The starting design is a nanobody (VHH) that the model cannot seat with confidence on its target, a DNA-binding protein from Xanthomonas.

Target sequence: MSRKSQMQQFTPRSPQQARQWLEANGMTVSAFARQHGVDRSVVHDLLRGRSQGKYGESHKAAVALGLKAPPNSATQIPTAKSSKG

Starting nanobody: QVQLVESGGGLVQAGGSLRLSCAASGFLSNVIYMGWYRQAPGKQRELVAAIYVVGGTFYGDSVKGRFTISRGNAKNTVYLQMNSLSVEDTAVYYCARVRFVRTPGGSPELQYYWGQGTQVTVSS

Here is the predicted structure of the unmutated complex.
């Protein structure tokens, strides 16, 4: 069974993979949360799979952990301040 | 001071390949990924590929299977290998370092640090 003719793609990390990466790099959940200014419980819930990271702080933390795709610039870039006084 | 310098752009025939490089300098805390975005005339800047500090990569749908993002030995350098290029890939390609931090009195936000871009032009 060959791969379809498509090139190799990577998927978002699972919560387990994100936990394993943190552990492999000596970074605790508490350290990650403190470093990024996020509540530890938000990070913990994401890594346990209790939160899907759908909105707010949880979503941004999910992106930071590689659990969700980075925002598309068409929908996320709020840097419009440059064209107004 | 934080700077990103893209290189490797140019003119290439459809079906060809290019390799973009991005050298980032300056300390920046809380970086969660580096990535490549692109902007064609009259369009919004769109995500092409990202490589996370915690590991893992993402690719935009239009480039899946054709582009590969990788990190150099110096962790502040990333590459974008672009294969099977078509005229739809013509754009200015921007490297970004993205951090996630809480501002005082606010919620955590994604903050983007951009390079000046490198032009990729694909001729038919």
């Amino acid at each position: 069974m060959s791969r379809k003719s498509q090139m190799q793609q990577f998927t978002p990390r699972s919560p387990q993979q994100a936990r394993q990466w943190l552990e492999a790099n000596g970074m605790t959940v508490s350290a990650f949360a403190r470093q990024h200014g996020v509540d530890r419980s938000v990070v913990h819930d994401l890594l346990r799979g209790r939160s899907q990271g759908k909105y707010g702080e949880s979503h941004k933390a999910a992106v930071a952990l590689g659990l969700k795709a980075p925002p598309n610039s068409a929908t996320q870039i709020p840097t419009a301040k440059s064209s107004k006084g | 001071q934080v700077q990103l310098v893209e290189s490797g752009g140019g003119l290439v025939q459809a079906g060809g390949s290019l390799r973009l490089s991005c050298a980032a300098s300056g300390f920046l805390s809380n970086v969660i990924y580096m990535g490549w975005y692109r902007q064609a005339p009259g369009k919004q800047r769109e995500l092409v590929a990202a490589i996370y500090v915690v590991g893992g990569t993402f690719y935009g749908d239009s480039v899946k299977g054709r582009f590969t993002i990788s990190r150099g030995n110096a962790k502040n350098t990333v590459y974008l290998q672009m294969n099977s290029l078509s005229v739809e890939d013509t754009a200015v390609y921007y490297c970004a370092r993205v951090r996630f931090v809480r501002t005082p009195g606010g919620s955590p936000e994604l903050q983007y640090y951009w390079g000046q871009g490198t032009q990729v032009t694909v001729s038919s």

All structures and binding outcomes here are computer predictions, not measurements. Residues are numbered sequentially along each chain, not by an antibody scheme.

Assume V54Q+F100S is introduced into the starting design. Is binding predicted to drop?

Result: Yes, it is predicted to drop. With no reliable placement before or after these CDR2 and CDR3 replacements, contacts cannot say why.

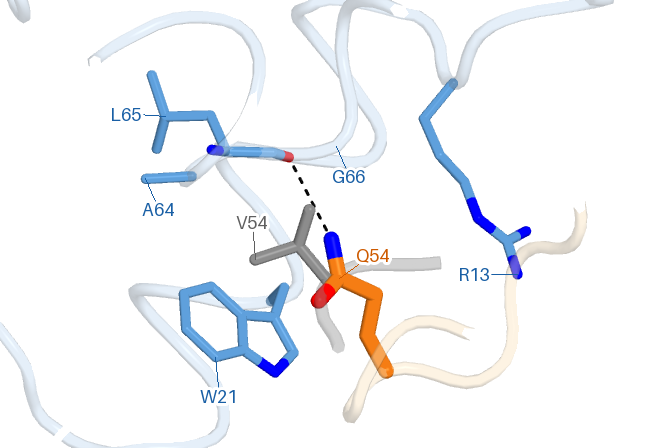
V54Q near target Arg13, Trp21 and Leu65, with the old side chain gray, the new one orange and target residues blue. These views use one predicted model apiece and draw its polar contacts as dashes; the text follows the consensus of the predictions, so the two can differ.

True or false: the T57Q+L110F candidate is predicted to bind less tightly than the starting design.

Result: False; it is predicted to bind far more tightly and becomes the running best. The nanobody now has a defined position, with Phe110 in CDR3 against target Lys60, Val63 and Pro71, while Gln57 in CDR2 only grazes target Gln9, Phe10 and Thr11. The ring looks the likelier contributor, though this pair cannot establish that.

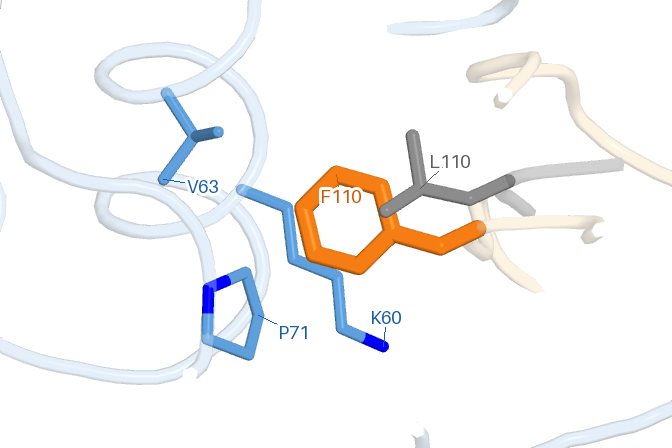
L110F beside target Lys60, Val63 and Pro71.

Is the interaction likely to be reinforced by F58N+R102S?

Result: No, it is predicted to be undermined. In CDR2, Asn58 keeps target Ala69 and Pro70 but loses target Phe10, as does binder Tyr52. In CDR3, Ser102 lacks arginine's backbone hydrogen bond to target His36. Either replacement could be responsible.

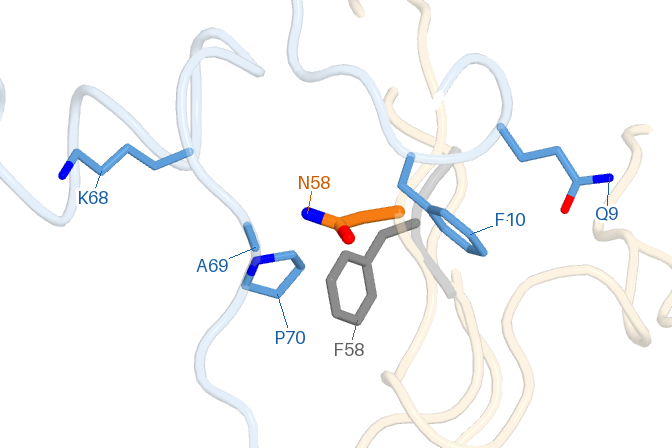
F58N near target Phe10, Ala69 and Pro70.

Would the nanobody bind better or worse after Y52W+F58I+E109Y?

Result: Worse, the model predicts. The bulkier Trp52 in CDR2 hydrogen-bonds to the target backbone at Val63 instead of Lys68, Ile58 loses target Ala69, and Tyr109 in CDR3 stays peripheral. Binder Leu47, Arg102 and Phe110 also lose contacts, suggesting a wider disturbance.

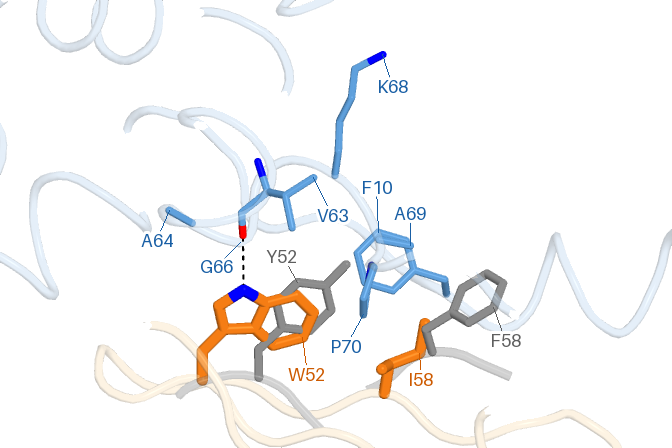
Y52W+F58I among target Phe10, Val63, Lys68 and Pro70.

Would F58A be considered an affinity-maturing change?

Result: No, it erodes predicted affinity. Binder Phe58 spans target Phe10, Ala69 and Pro70, whereas alanine reaches only the first. New contacts from binder Arg45 and Tyr112 apparently do not repay the lost nonpolar packing in this background.

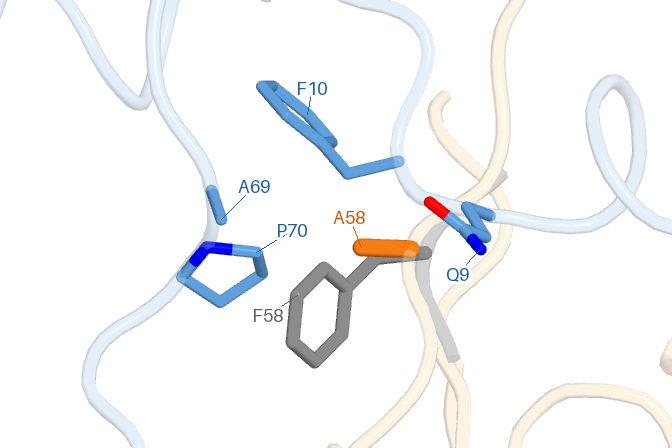
F58A beside target Phe10, Ala69 and Pro70.

Assume R102H+P108H is introduced. Is binding predicted to drop?

Result: Yes, it is predicted to drop steeply. In CDR3, His108 keeps proline's contacts and adds hydrogen bonds to target His36, Gly37 and Glu57, while His102 loses the backbone bond to target His36. The added bonds bring no net benefit; losing proline's rigidity or the arginine may cost more.

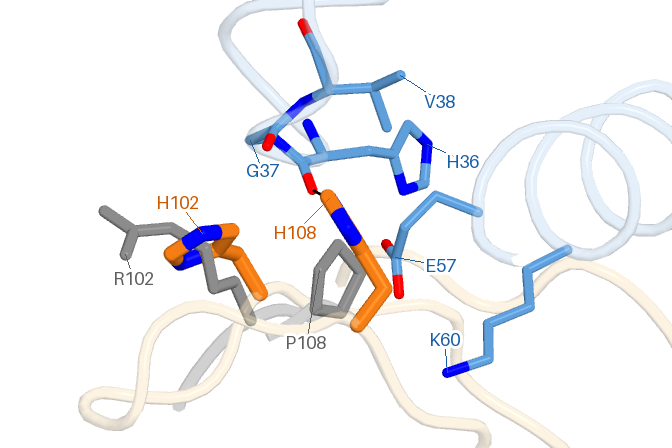
R102H+P108H near target His36, Gly37, Val38 and Glu57.

True or false: the I32F+Q57Y+R102H candidate is predicted to bind less tightly than the running best.

Result: True, predicted binding is much weaker, and no dependable placement remains. Ile32 in CDR1 rests on target Ala64, where a ring may not fit, but the other replacements could equally be at fault.

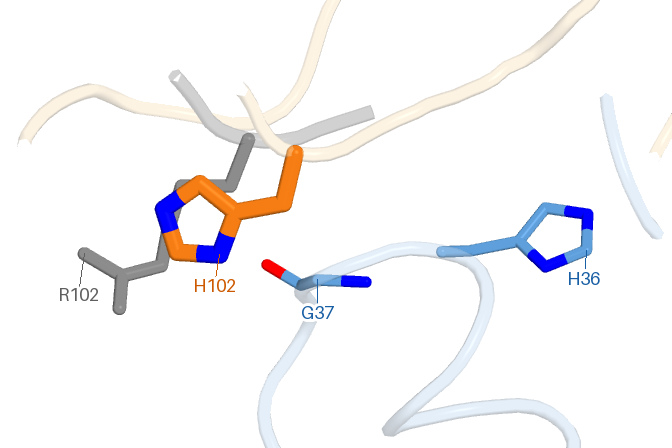
R102H beside target His36 and Gly37.

Is the interaction likely to be reinforced by Y52D+R102Y?

Result: No, it is predicted to be severely undermined, leaving the nanobody's position uncertain. Binder Tyr52 lies against target Phe10, Val63, Gly66 and Pro70 and hydrogen-bonds to the backbone of target Lys68. A short, charged aspartate probably suits this nonpolar patch poorly, although R102Y may contribute.

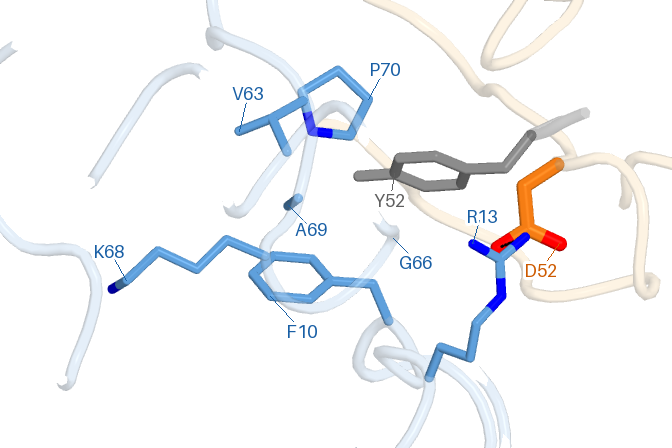
Y52D among target Phe10, Val63, Lys68 and Pro70.

Would the nanobody bind better or worse after F110I?

Result: Far worse, by prediction. Without the ring against target Lys60, Val63 and Pro71, the model finds no convincing arrangement. The same holds for the starting design with leucine here, so this site seems to need a broad aromatic face as well as hydrophobicity.

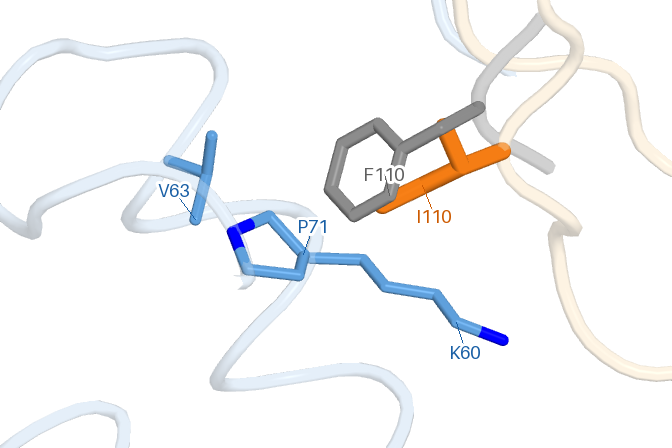
F110I near target Lys60, Val63 and Pro71.

Would Y59F+P108A+Y113H be considered an affinity-maturing change?

Result: No, it sharply erodes predicted affinity. Binder Ala108 keeps the backbone bond to target Lys60 but loses proline's packing against target Val38 and Glu57. Binder residue 59 moves from target Gln9 to Phe10, which binder Tyr52 and Phe58 release, and His113 in CDR3 reaches target Ala80. Lost packing is a plausible cause, though no replacement is isolated.

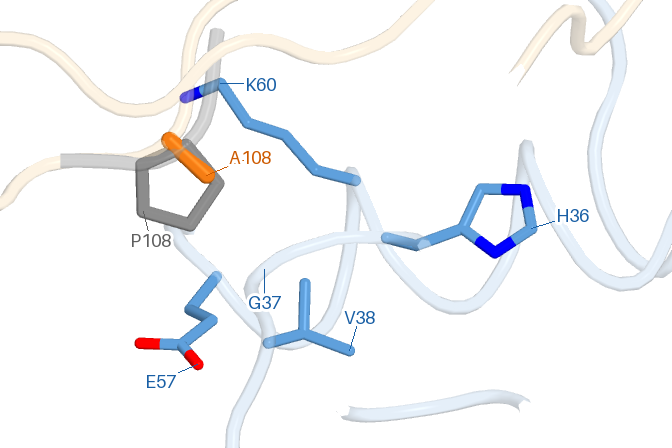
P108A beside target Val38, Glu57 and Lys60.

Assume V54D is introduced. Is binding predicted to drop?

Result: No, it is predicted to stay level, so valine remains. Binder Val54 nestles against target Arg13, Trp21 and Leu65. Aspartate gives up the leucine but forms a salt bridge with the arginine and a hydrogen bond to the tryptophan, while binder Tyr52 rearranges its contacts. Polar gains seem to balance nonpolar losses.

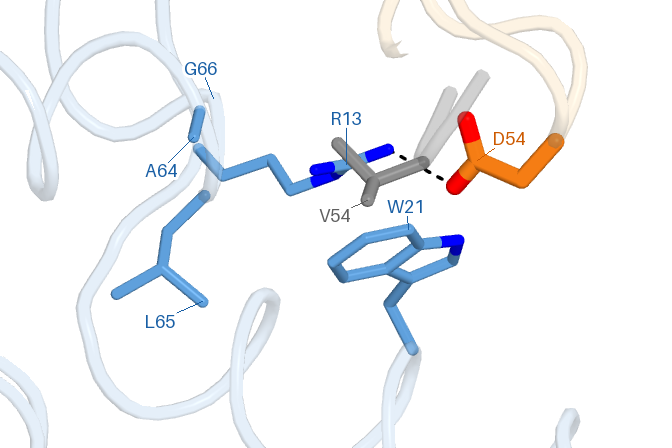
V54D beside target Arg13, Trp21 and Leu65.

True or false: the N30G candidate is predicted to bind less tightly than the running best.

Result: False; predicted binding is roughly equal, and asparagine stays. Glycine in CDR1 loosens contact with target Gln35 and His36, and binder Arg102 loses its backbone bond to that histidine. These contacts appear to contribute little.

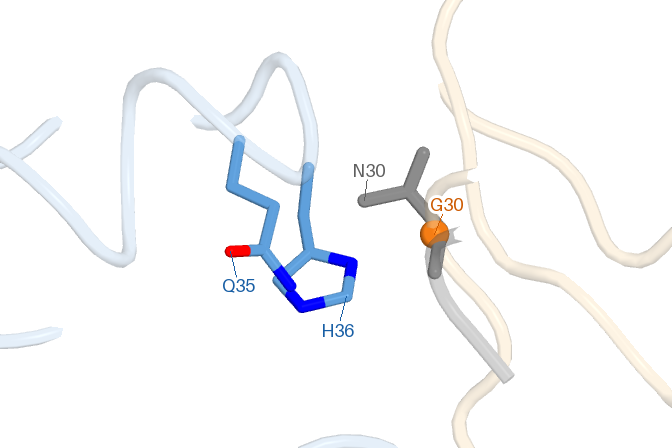
N30G near target Gln35 and His36.

Is the interaction likely to be reinforced by F110Y?

Result: Yes, it is predicted to be reinforced, and this becomes the running best. Tyrosine keeps a ring against target Lys60 and Pro71, while binder Ile32 takes over target Val63. Binder Asn30 and Phe100 shed contacts and the new hydroxyl shows no hydrogen bond to the target, so the contacts leave the gain unexplained.

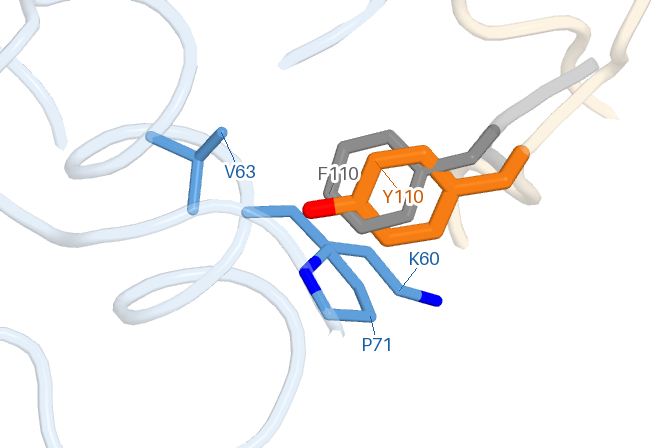
F110Y beside target Lys60, Val63 and Pro71.

Would the nanobody bind better or worse after V54G?

Result: Much worse, the model predicts. Glycine loses valine's packing against target Trp21 and Leu65 and its backbone bond to target Arg13, and the nanobody shifts. Binder Phe100 gains contacts without rescuing it. Since aspartate is tolerated, position 54 seems to need a side chain to engage this patch or steady CDR2.

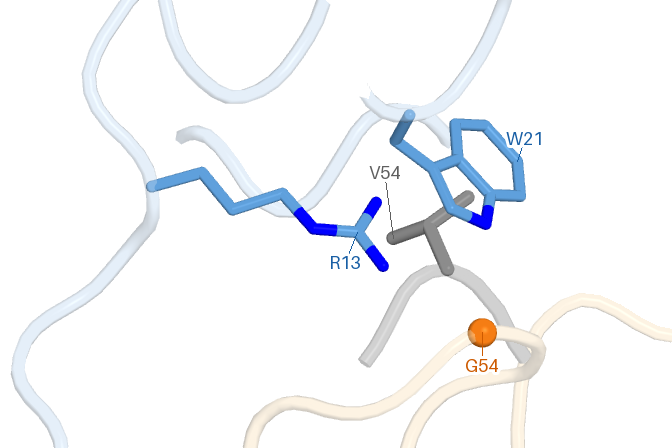
V54G near target Arg13 and Trp21, with the old binder laid onto the new pose.

Would F58A+F100L+R102K be considered an affinity-maturing change?

Result: Yes, it matures predicted affinity, and all three replacements enter the running best. Binder Leu100 loses target Val38, keeps target His36 and Lys60, and gains a backbone bond to that histidine. Binder Lys102 settles against target Gly37, and binder Ala58 retains only target Ala69. Framework Gln44 and Arg45 gain hydrogen bonds to target Ser73 and Ala74. F58A alone is unfavorable in the earlier background, so its effect may depend on the surrounding residues.

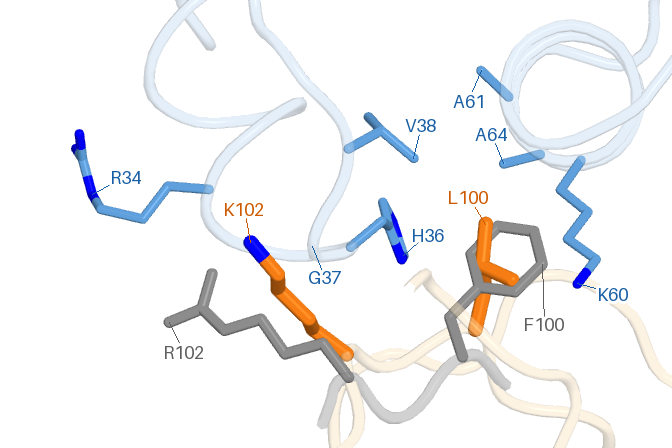
F100L+R102K near target His36, Gly37, Val38 and Lys60.

Assume Y110F is introduced. Is binding predicted to drop?

Result: No, it is predicted to stay level, and tyrosine is kept. Phenylalanine holds target Lys60 and Pro71 and regains target Val63, while binder Tyr52 recovers target Phe10. In this background the hydroxyl appears dispensable.

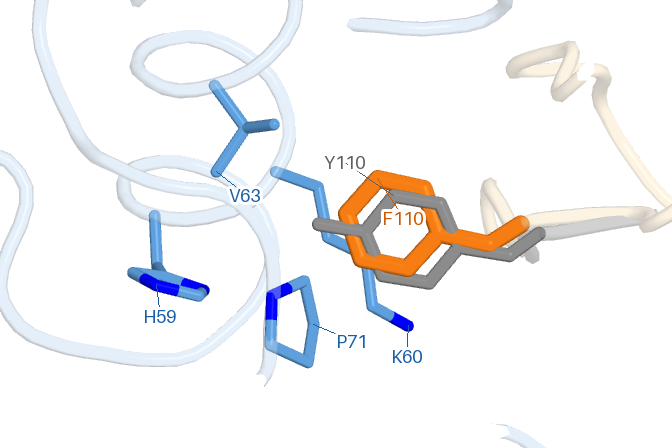
Y110F beside target Lys60, Val63 and Pro71.

True or false: the K102H candidate is predicted to bind less tightly than the running best.

Result: True, predicted binding is weaker. Both side chains lie against target Gly37, so contacts do not explain the difference. Lysine's positive charge or flexibility may matter.

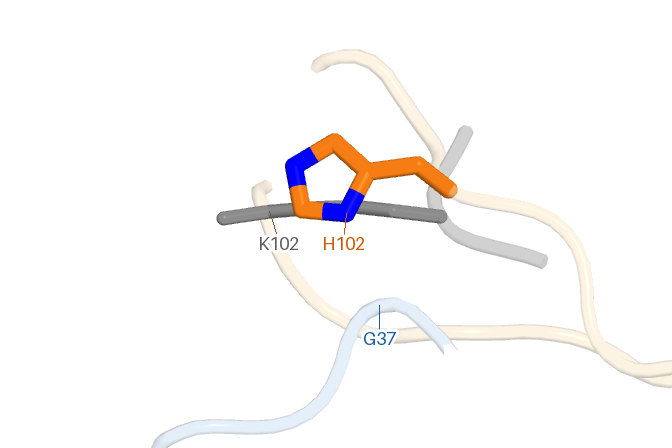
K102H near target Gly37, with the old binder laid onto the new pose.

The best design overall carries T57Q+F58A+F100L+R102K+L110Y, has a confidently modelled interface, and is predicted to bind far better than the start.

Its sequence: QVQLVESGGGLVQAGGSLRLSCAASGFLSNVIYMGWYRQAPGKQRELVAAIYVVGGQAYGDSVKGRFTISRGNAKNTVYLQMNSLSVEDTAVYYCARVRLVKTPGGSPEYQYYWGQGTQVTVSS

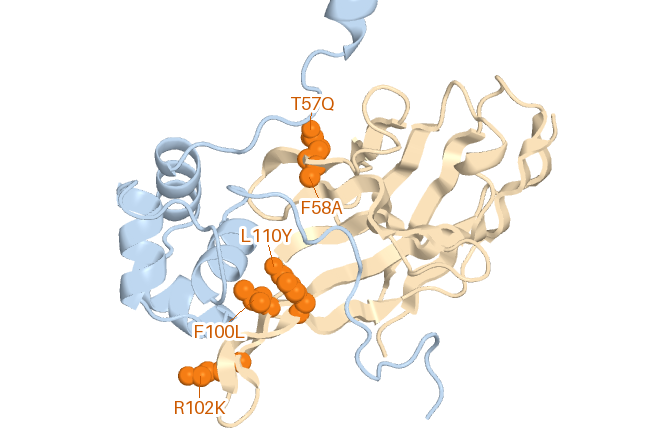
The whole final complex, with the target pale blue, the binder pale orange and side chains that differ from the start as orange spheres.

What does this target want from a binder? The predictions favor an aromatic ring at binder position 110, against target Lys60 and Pro71, with tyrosine matching or beating phenylalanine. In CDR2 they favor valine or aspartate at 54, beside target Trp21. Binder Tyr52, over target Val63 and Pro70, and binder Pro108, against target Val38 and Glu57, also look worth keeping, though that evidence comes from combined replacements.

Binder position 58 depends on context: phenylalanine beats alanine in a direct comparison, yet alanine does well alongside Leu100 and Lys102, with the framework bonding to target Ser73 and Ala74. The predictions argue against an aliphatic residue at binder position 110, glycine at 54, histidine at 102 and, less certainly, aspartate at 52.